Client: The target is a ferredoxin from Acidobacteriota: MPGAFRFAGVMALVRVAAAADLGADSVLEVLVGDTPYAICNVGGKITALYGICPHRGGPLGQGAIAGQNVLCPWHAWEWNCATGVNDMDPSKKVAVCDLKIEGGEILLSLPD

My starting antibody Fv is: VH: EVQLVESGGGLVKPGGSLKLSCAASGFEFNKFSFSWVRQTPEKRLEWVAMINPRGSISYYPDSVKGRFTISRDNAKNTLYLQMSSLRSEDTAMYYCARDHPEPGFDYWGQGTLVTVSS VL: DIQMTQSPASQSASLGESVTITCLASQTIGDDVAWYQQKPGKSPQLLIYATDDLYDGVPSRFSGSGSGTKFSFKISSLQAEDFVSYYCQQDLWLKYTFGGGTKLEIK

Folding the sequences together gives this model.
Amino acid sequence: MPGAFRFAGVMALVRVAAAADLGADSVLEVLVGDTPYAICNVGGKITALYGICPHRGGPLGQGAIAGQNVLCPWHAWEWNCATGVNDMDPSKKVAVCDLKIEGGEILLSLPD
Amino acid sequence: EVQLVESGGGLVKPGGSLKLSCAASGFEFNKFSFSWVRQTPEKRLEWVAMINPRGSISYYPDSVKGRFTISRDNAKNTLYLQMSSLRSEDTAMYYCARDHPEPGFDYWGQGTLVTVSS
Amino acid sequence: DIQMTQSPASQSASLGESVTITCLASQTIGDDVAWYQQKPGKSPQLLIYATDDLYDGVPSRFSGSGSGTKFSFKISSLQAEDFVSYYCQQDLWLKYTFGGGTKLEIK
């Protein structure tokens, strides 16, 4: 099943931001309920990660873009915006969230 | 063996400039963030600059912002600190320090002394 | 800015005793505290990170504890080489702030 991360649940699209509000090479924190997500724009490619840094819980969406990575604002750990893989240790990963852009809006694909 | 060797310190008059270097060896330099940390004559430690592994992002405390610029050359495994508009309170031993993957600075150089005096 | 108030500034003790050094943060910083040892004429050396994790090769007589705003560093069973200077440091939000240091002297 291409693009799906769950086979047993129902996924819903949740509008989180306008794509125009996310400039090139920037990151935006969005909340769905109490859950934060980091929405990254790297060279015009928009991706989404779970917004809690695996290192110590820092808010990835409040960080900065460094090349292909988001830099956590707490301790500068870097995570690839497309794959979620840590820049220094490939055994460490933050979860990637599927999204789509419809009518200029960023929609996250989240479990219902 | 990890080595960090600072150079470029010296005596300079207020308002002057210096460029410090830190030569790194024994590890993959381009995988680490680095900082410059200074120690005053009163033995206080003060962080003065940080740079990420690719050199695309740097941070400074307000005390040196606009006067100091951290940079790195990953091809030469070298960290730099360009200091300008130097003041007497900038007199210190300047260390380059490697960021530990868990927080903290796990390797420090020997330091290079900067003295700012008329 | 986050200030780290380290106490005491100096402390006398005898071989085999235990000492505790404290740092107070001006605001809550979680568990993002490191402790360093500095021998005369040398650069600082990392002993403890993340409040209570020993850096590789550091003897178990060194320990750390605390949370929020109050952090402690303890040396149990003091050895002769331990009578040097110690610093705390926080690094939350990439704002590296050091305590003022503690010089440990032999009685």
């Amino acid at each position: 099943m291409p693009g799906a991360f769950r086979f047993a649940g129902v996924m819903a699209l949740v509008r989180v931001a306008a794509a125009a509000d996310l400039g090139a090479d920037s990151v935006l924190e969005v909340l769905v309920g109490d859950t934060p997500y980091a929405i990254c724009n790297v060279g015009g490619k928009i991706t989404a990660l779970y917004g809690i840094c695996p290192h110590r819980g820092g808010p990835l969406g409040q960080g900065a873009i460094a090349g292909q990575n988001v830099l956590c604002p707490w301790h500068a750990w870097e995570w690839n915006c497309a794959t979620g893989v840590n820049d220094m240790d490939p055994s460490k990963k933050v979860a990637v969230c599927d999204l789509k852009i419809e009518g200029g809006e960023i929609l996250l694909s989240l479990p219902d | 063996e990890v080595q960090l060797v600072e150079s470029g310190g010296g005596l300079v008059k207020p308002g002057g400039s210096l460029k410090l270097s830190c030569a790194a060896s024994g590890f993959e330099f381009n995988k680490f963030s680095f900082s410059w940390v200074r120690q005053t004559p009163e033995k206080r430690l003060e962080w003065v600059a940080m740079i990420n592994p690719r050199g695309s992002i740097s941070y400074y405390p307000d005390s040196v912002k606009g006067r100091f610029t951290i940079s790195r050359d990953n091809a030469k495994n070298t960290l730099y600190l360009q200091m300008s508009s130097l003041r007497s309170e900038d007199t210190a031993m300047y260390y380059c320090a490697r960021d530990h993957p868990e927080p903290g600075f796990d390797y420090w150089g020997q330091g290079t002394l900067v003295t700012v005096s008329s | 800015d986050i200030q780290m108030t380290q106490s005491p500034a100096s402390q006398s003790a005898s071989l085999g005793e235990s000492v505790t050094i404290t740092c107070l943060a001006s605001q809550t910083i979680g568990d993002d505290v490191a402790w360093y040892q500095q021998k005369p004429g040398k650069s600082p050396q990392l002993l403890i990170y993340a409040t209570d994790d020993l850096y590789d090769g550091v003897p178990s007589r060194f320990s750390g504890s605390g949370s929020g705003t109050k952090f402690s560093f303890k040396i149990s069973s003091l050895q002769a080489e331990d009578f040097v200077s110690y610093y705390c440091q926080q690094d939350l939000w990439l704002k590296y702030t050091f305590g003022g240091g503690t010089k440990l002297e032999i009685k």

Where do they meet?

Consultant: Every structure and outcome here comes from a model prediction, not an experiment, and numbering runs sequentially along each chain. Light-chain L92, W93 and L94 in CDR-L3 gather around the target's P73–A76 stretch, and light-chain D32 hydrogen-bonds to target H75. Heavy-chain CDR-H2 covers target A66 and L71 and forms salt bridges with E78 and D87, while CDR-H3 reaches target H55, R56 and W77.

Client: Are heavy-chain S56Y and P101R together likely to make the binder stickier?

Consultant: Yes, likely stickier. In CDR-H2, serine only grazes target A66, whereas tyrosine lies against A66 and G67, whose minimal side chains leave room for a ring. In CDR-H3, arginine keeps the backbone hydrogen bond to target W77 and adds contact with M88. Heavy-chain R54 loses its salt bridge to target D87. The added coverage may explain the gain, though neither mutation can be credited alone. Both enter the working design.

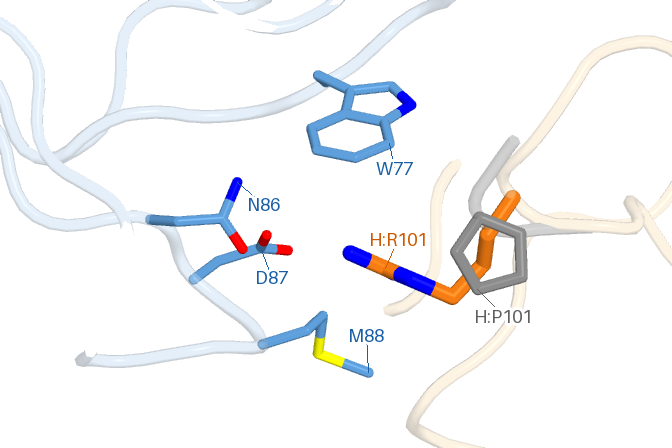
Heavy-chain P101R, with the old side chain gray, the new one orange, and target W77, N86, D87 and M88 blue. These views use one predicted model apiece and draw its polar contacts as dashes; the description keeps to bonds found in a majority of the models.

Client: Light-chain L94F would impair recognition of the target. True?

Consultant: True, predicted recognition is severely impaired. This CDR-L3 leucine nestles against target P73, W74, H75 and A76, with a backbone hydrogen bond to W74. With phenylalanine, no reliable binding arrangement emerges. The rigid ring may be too bulky here, and leucine stays.

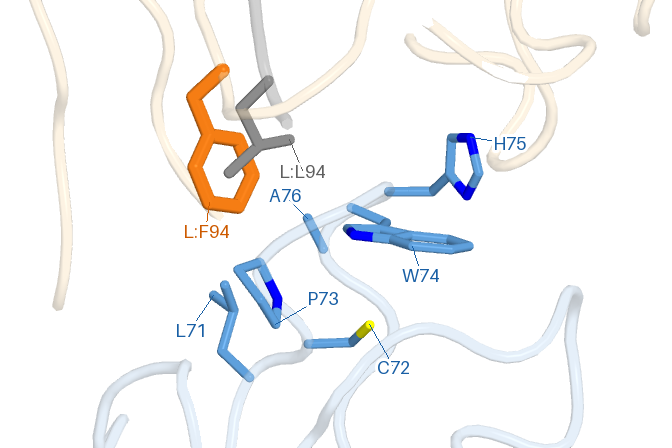
Light-chain L94F beside target L71 through A76.

Client: Were the binder to carry light-chain D31N, how would it fare?

Consultant: Likely on par with the working design. Removing this CDR-L1 charge reduces a salt bridge with target R56 to a glancing contact. That bridge seems dispensable, perhaps because light-chain D32 also pairs with the arginine. The mutation is not kept.

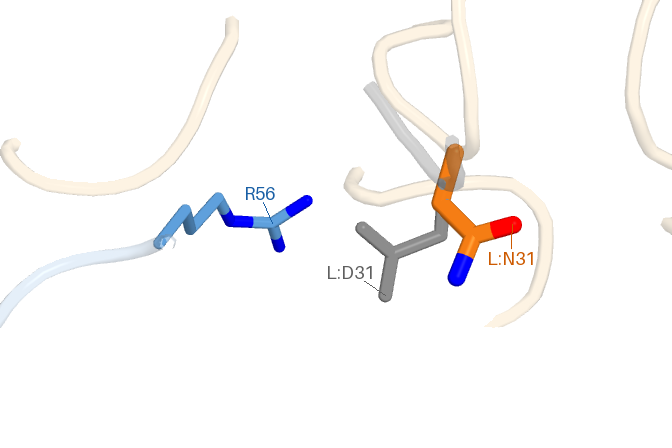
Light-chain D31N near target R56.

Client: Predict the consequence of heavy-chain P53A for target engagement.

Consultant: Probably no change. Proline and alanine both just brush target E78, so this CDR-H2 position apparently needs neither the ring nor its rigidity. Proline remains.

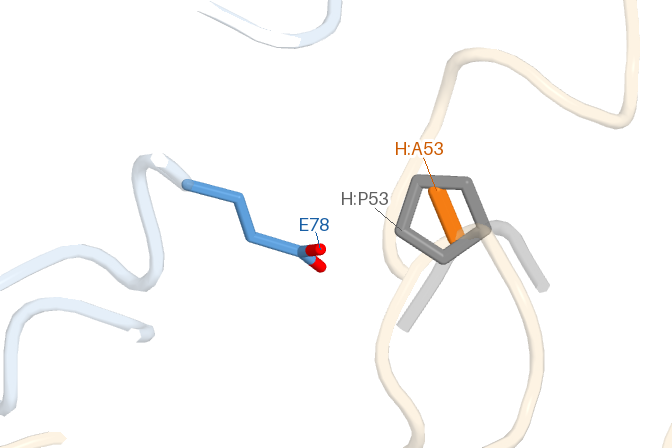
Heavy-chain P53A near target E78.

Client: Is heavy-chain Y56W likely to make it stickier?

Consultant: No, likely unchanged. Tryptophan covers target A66 and G67 just as tyrosine does, and the larger ring finds no new partner. Tyrosine stays.

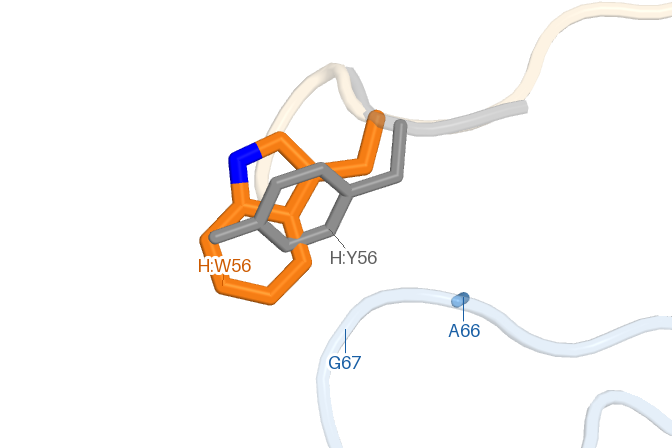
Heavy-chain Y56W beside target A66 and G67.

Client: Light-chain L94I would impair recognition. True?

Consultant: Not true; predicted recognition holds steady. Isoleucine still touches target P73 and A76, but its backbone hydrogen bond moves from W74 to P73. Light-chain W93 loses its backbone bond to target W74, and light-chain D91 replaces D32 in bonding to target H75. The loop seems able to resettle around an aliphatic side chain of leucine's size. With no gain, leucine is retained.

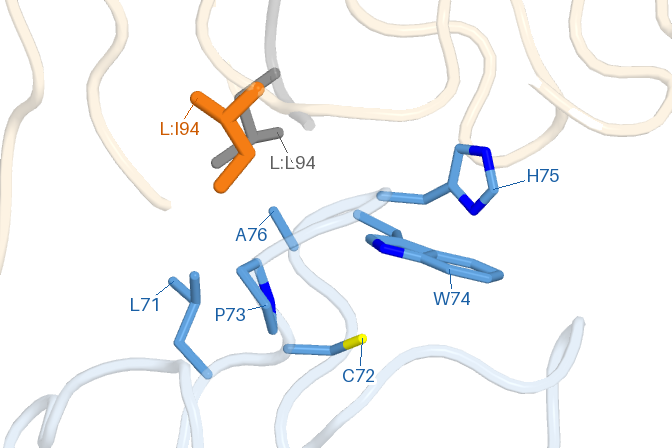
Light-chain L94I beside target L71 through A76.

Client: How would a binder carrying heavy-chain I57Y fare?

Consultant: Likely level with the working design. This CDR-H2 isoleucine rests on target A64, A66 and L71. Tyrosine keeps A64 and L71 but gives up A66, and heavy-chain Y59 loses touch with target L71. The nonpolar patch appears to accept either shape, and isoleucine stays.

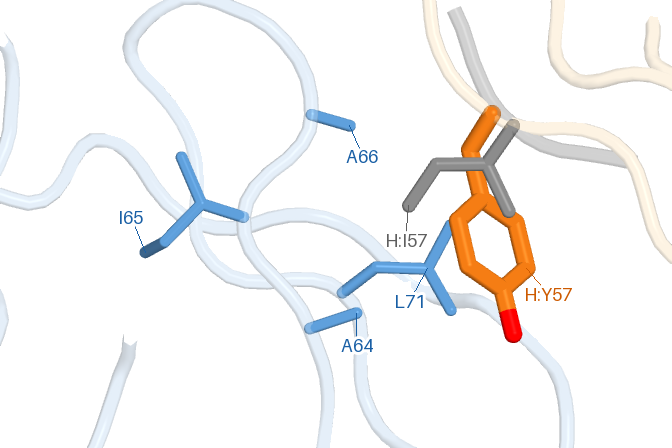
Heavy-chain I57Y beside target A64, I65, A66 and L71.

Client: What do you predict for engagement with light-chain L92D?

Consultant: Probably much weaker engagement. Leucine lies against target W74, and with aspartate the model cannot place the binder with any certainty. A short, charged side chain is plausibly a poor partner for that largely nonpolar ring. The mutation is dropped.

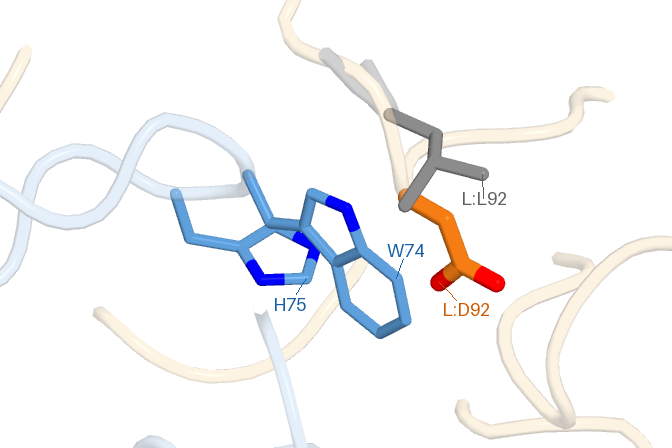
Light-chain L92D near target W74 and H75.

Client: Are light-chain L92F and W93Y together likely to make it stickier?

Consultant: No, likely far less sticky. Beforehand, the leucine touches target W74, while the tryptophan spans target P59, P73 and W74 and bonds backbone to backbone with W74. Afterward, no dependable complex is predicted. Both replacements are aromatic, so shape may matter as well as hydrophobicity, but this trial cannot assign blame to either. Neither is kept.

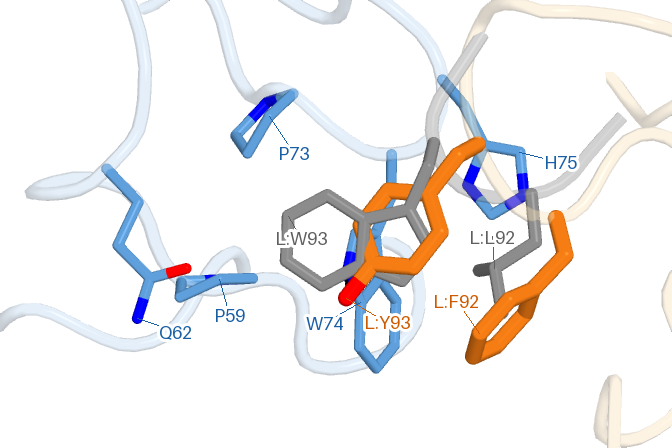
Light-chain L92F and W93Y with target P59, Q62, P73, W74 and H75.

Client: Heavy-chain F32D with Y56R would impair recognition. True?

Consultant: Not true; recognition is expected to stay steady. In CDR-H1, phenylalanine skims target M88, and aspartate has no consistent contact. The new arginine trades target A66 and G67 for a salt bridge with E78. Heavy-chain R54 regains its bridge to target D87, but CDR-H3 loses hydrogen bonds to target W77 and H55. Gains and losses may cancel, and the working design stands.

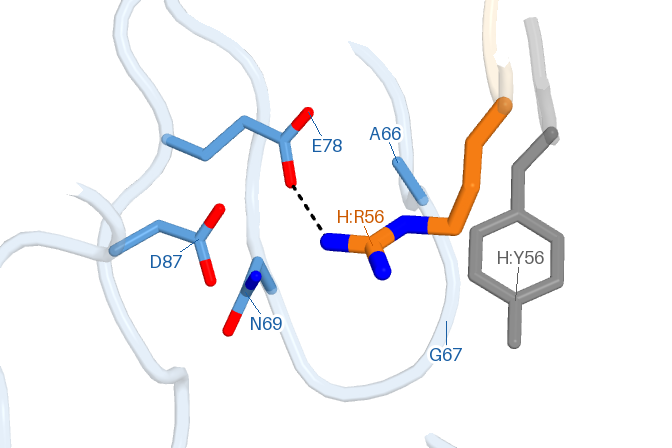
Heavy-chain Y56R with target A66, G67, N69, E78 and D87.

Client: Were it to carry heavy-chain F32R, how would it compare?

Consultant: Likely about the same. Arginine, like phenylalanine, makes only slight contact with target M88, suggesting a peripheral position that tolerates charge. Phenylalanine remains.

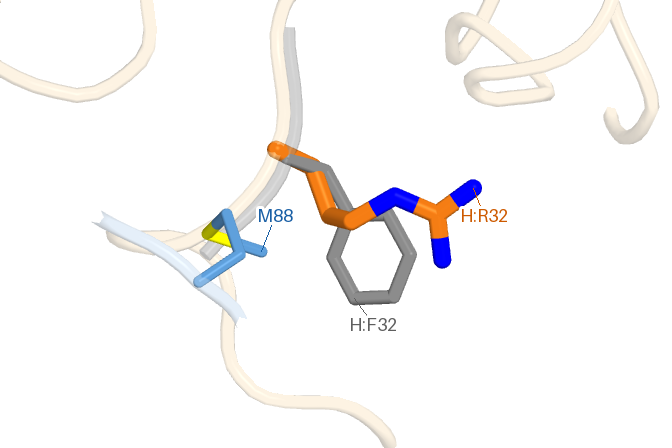
Heavy-chain F32R near target M88.

Client: Predict the consequence of heavy-chain P103G.

Consultant: Probably stronger engagement. This CDR-H3 proline leans on target R56, whereas glycine has no lasting contact. Neighboring heavy-chain E102 gains a backbone hydrogen bond to target R56 and loses its bond to H55. Glycine's flexibility may let the loop settle more comfortably. It joins the working design.

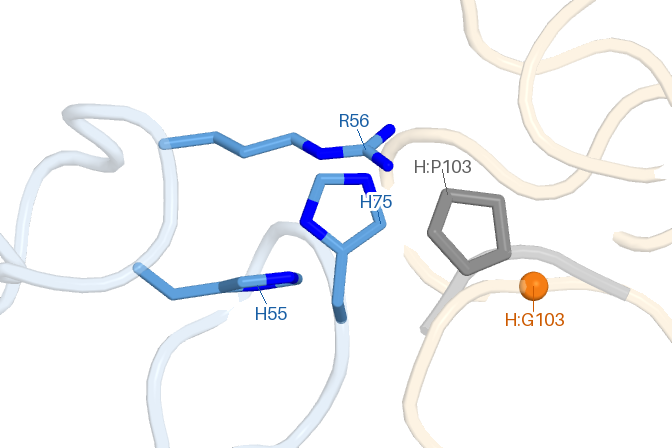
Heavy-chain P103G with target H55, R56 and H75.

Client: Is light-chain A50V likely to make the binder stickier?

Consultant: Yes, likely stickier. In CDR-L2, both alanine and valine only graze target R56, and heavy-chain E102 loses its new backbone bond to that residue. The contacts don't explain the gain. Valine is carried forward.

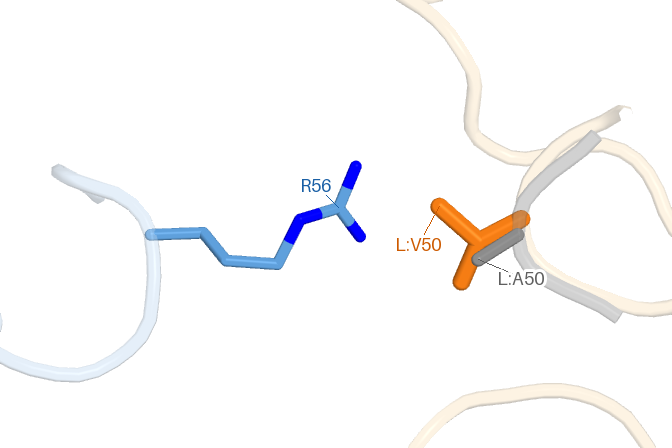
Light-chain A50V near target R56.

Client: Light-chain D32E would impair recognition. True?

Consultant: True, the prediction is impaired recognition. Aspartate forms a salt bridge with target R56 and both touches and hydrogen-bonds to H75. Glutamate keeps all that and presses closer against R56, so lost contacts are not the explanation. Its extra methylene may bring crowding or cost more to hold still. Aspartate stays.

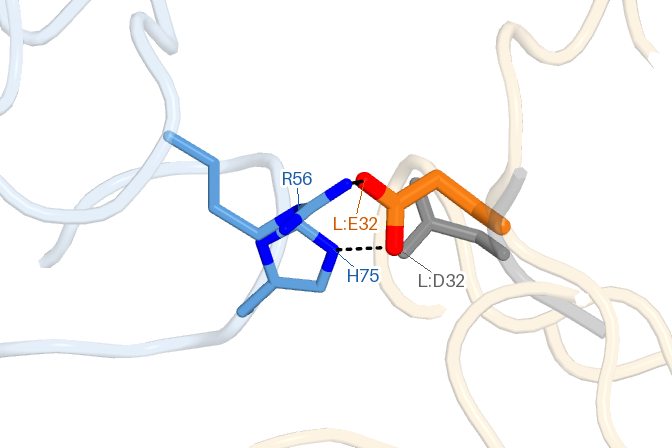
Light-chain D32E with target R56 and H75.

Client: How would it fare with heavy-chain P53K and light-chain L94F together?

Consultant: Likely far worse than the working design. Lysine keeps the contact that proline now has with target M88 and adds a salt bridge to D87. Phenylalanine extends to target L71 and C72, but both it and light-chain W93 lose their backbone bonds to target W74. Given its earlier result alone, L94F is the likelier culprit, though the lysine's own effect is unknown. Both are discarded.

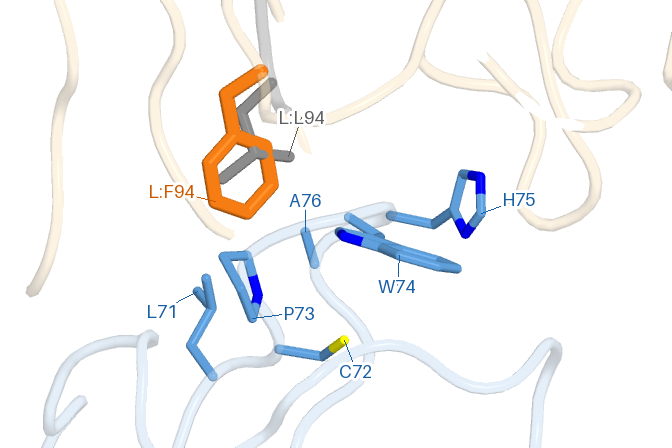
Light-chain L94F beside target L71 through A76.

Client: What is your prediction for light-chain L92V?

Consultant: Probably weaker engagement. Valine still touches target W74, but being shorter and branched nearer the backbone, it may cover the ring less well than leucine. Leucine stays.

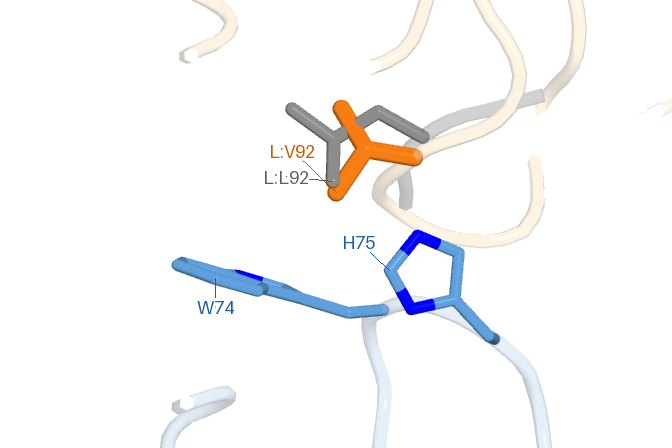
Light-chain L92V near target W74 and H75.

Client: Which design comes out best overall?

Consultant: The one with heavy-chain S56Y, P101R and P103G and light-chain A50V. It is predicted to be far better than the start, with moderate confidence in its interface.

Its sequence is: VH: EVQLVESGGGLVKPGGSLKLSCAASGFEFNKFSFSWVRQTPEKRLEWVAMINPRGYISYYPDSVKGRFTISRDNAKNTLYLQMSSLRSEDTAMYYCARDHREGGFDYWGQGTLVTVSS VL: DIQMTQSPASQSASLGESVTITCLASQTIGDDVAWYQQKPGKSPQLLIYVTDDLYDGVPSRFSGSGSGTKFSFKISSLQAEDFVSYYCQQDLWLKYTFGGGTKLEIK

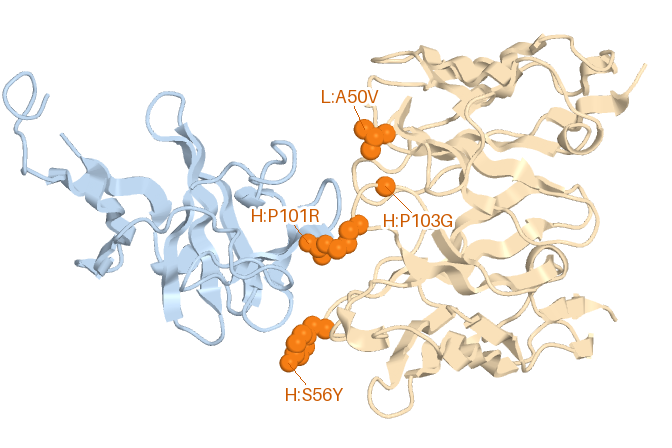
The whole final complex, with the target pale blue, the binder pale orange and side chains that differ from the start as orange spheres.

Client: So what does this target want from a binder?

Consultant: Above all, the predictions favor a close nonpolar fit around target P73–A76: leucine at light-chain 92, leucine or isoleucine at 94, and the original tryptophan between them, although that residue is never varied alone. Beside target R56 and H75, they prefer aspartate to glutamate at light-chain 32 and valine to alanine at light-chain 50, while the charge at light-chain 31 seems optional.

On the heavy chain, they favor glycine at 103 and the pairing of Y56, over target A66 and G67, with R101, against target W77 and M88. Heavy-chain 32, 53, 56 and 57 each tolerate some variation. They argue against aspartate or valine at light-chain 92, phenylalanine at light-chain 94, and light-chain L92F combined with W93Y. An added contact or salt bridge is no guarantee of better predicted binding.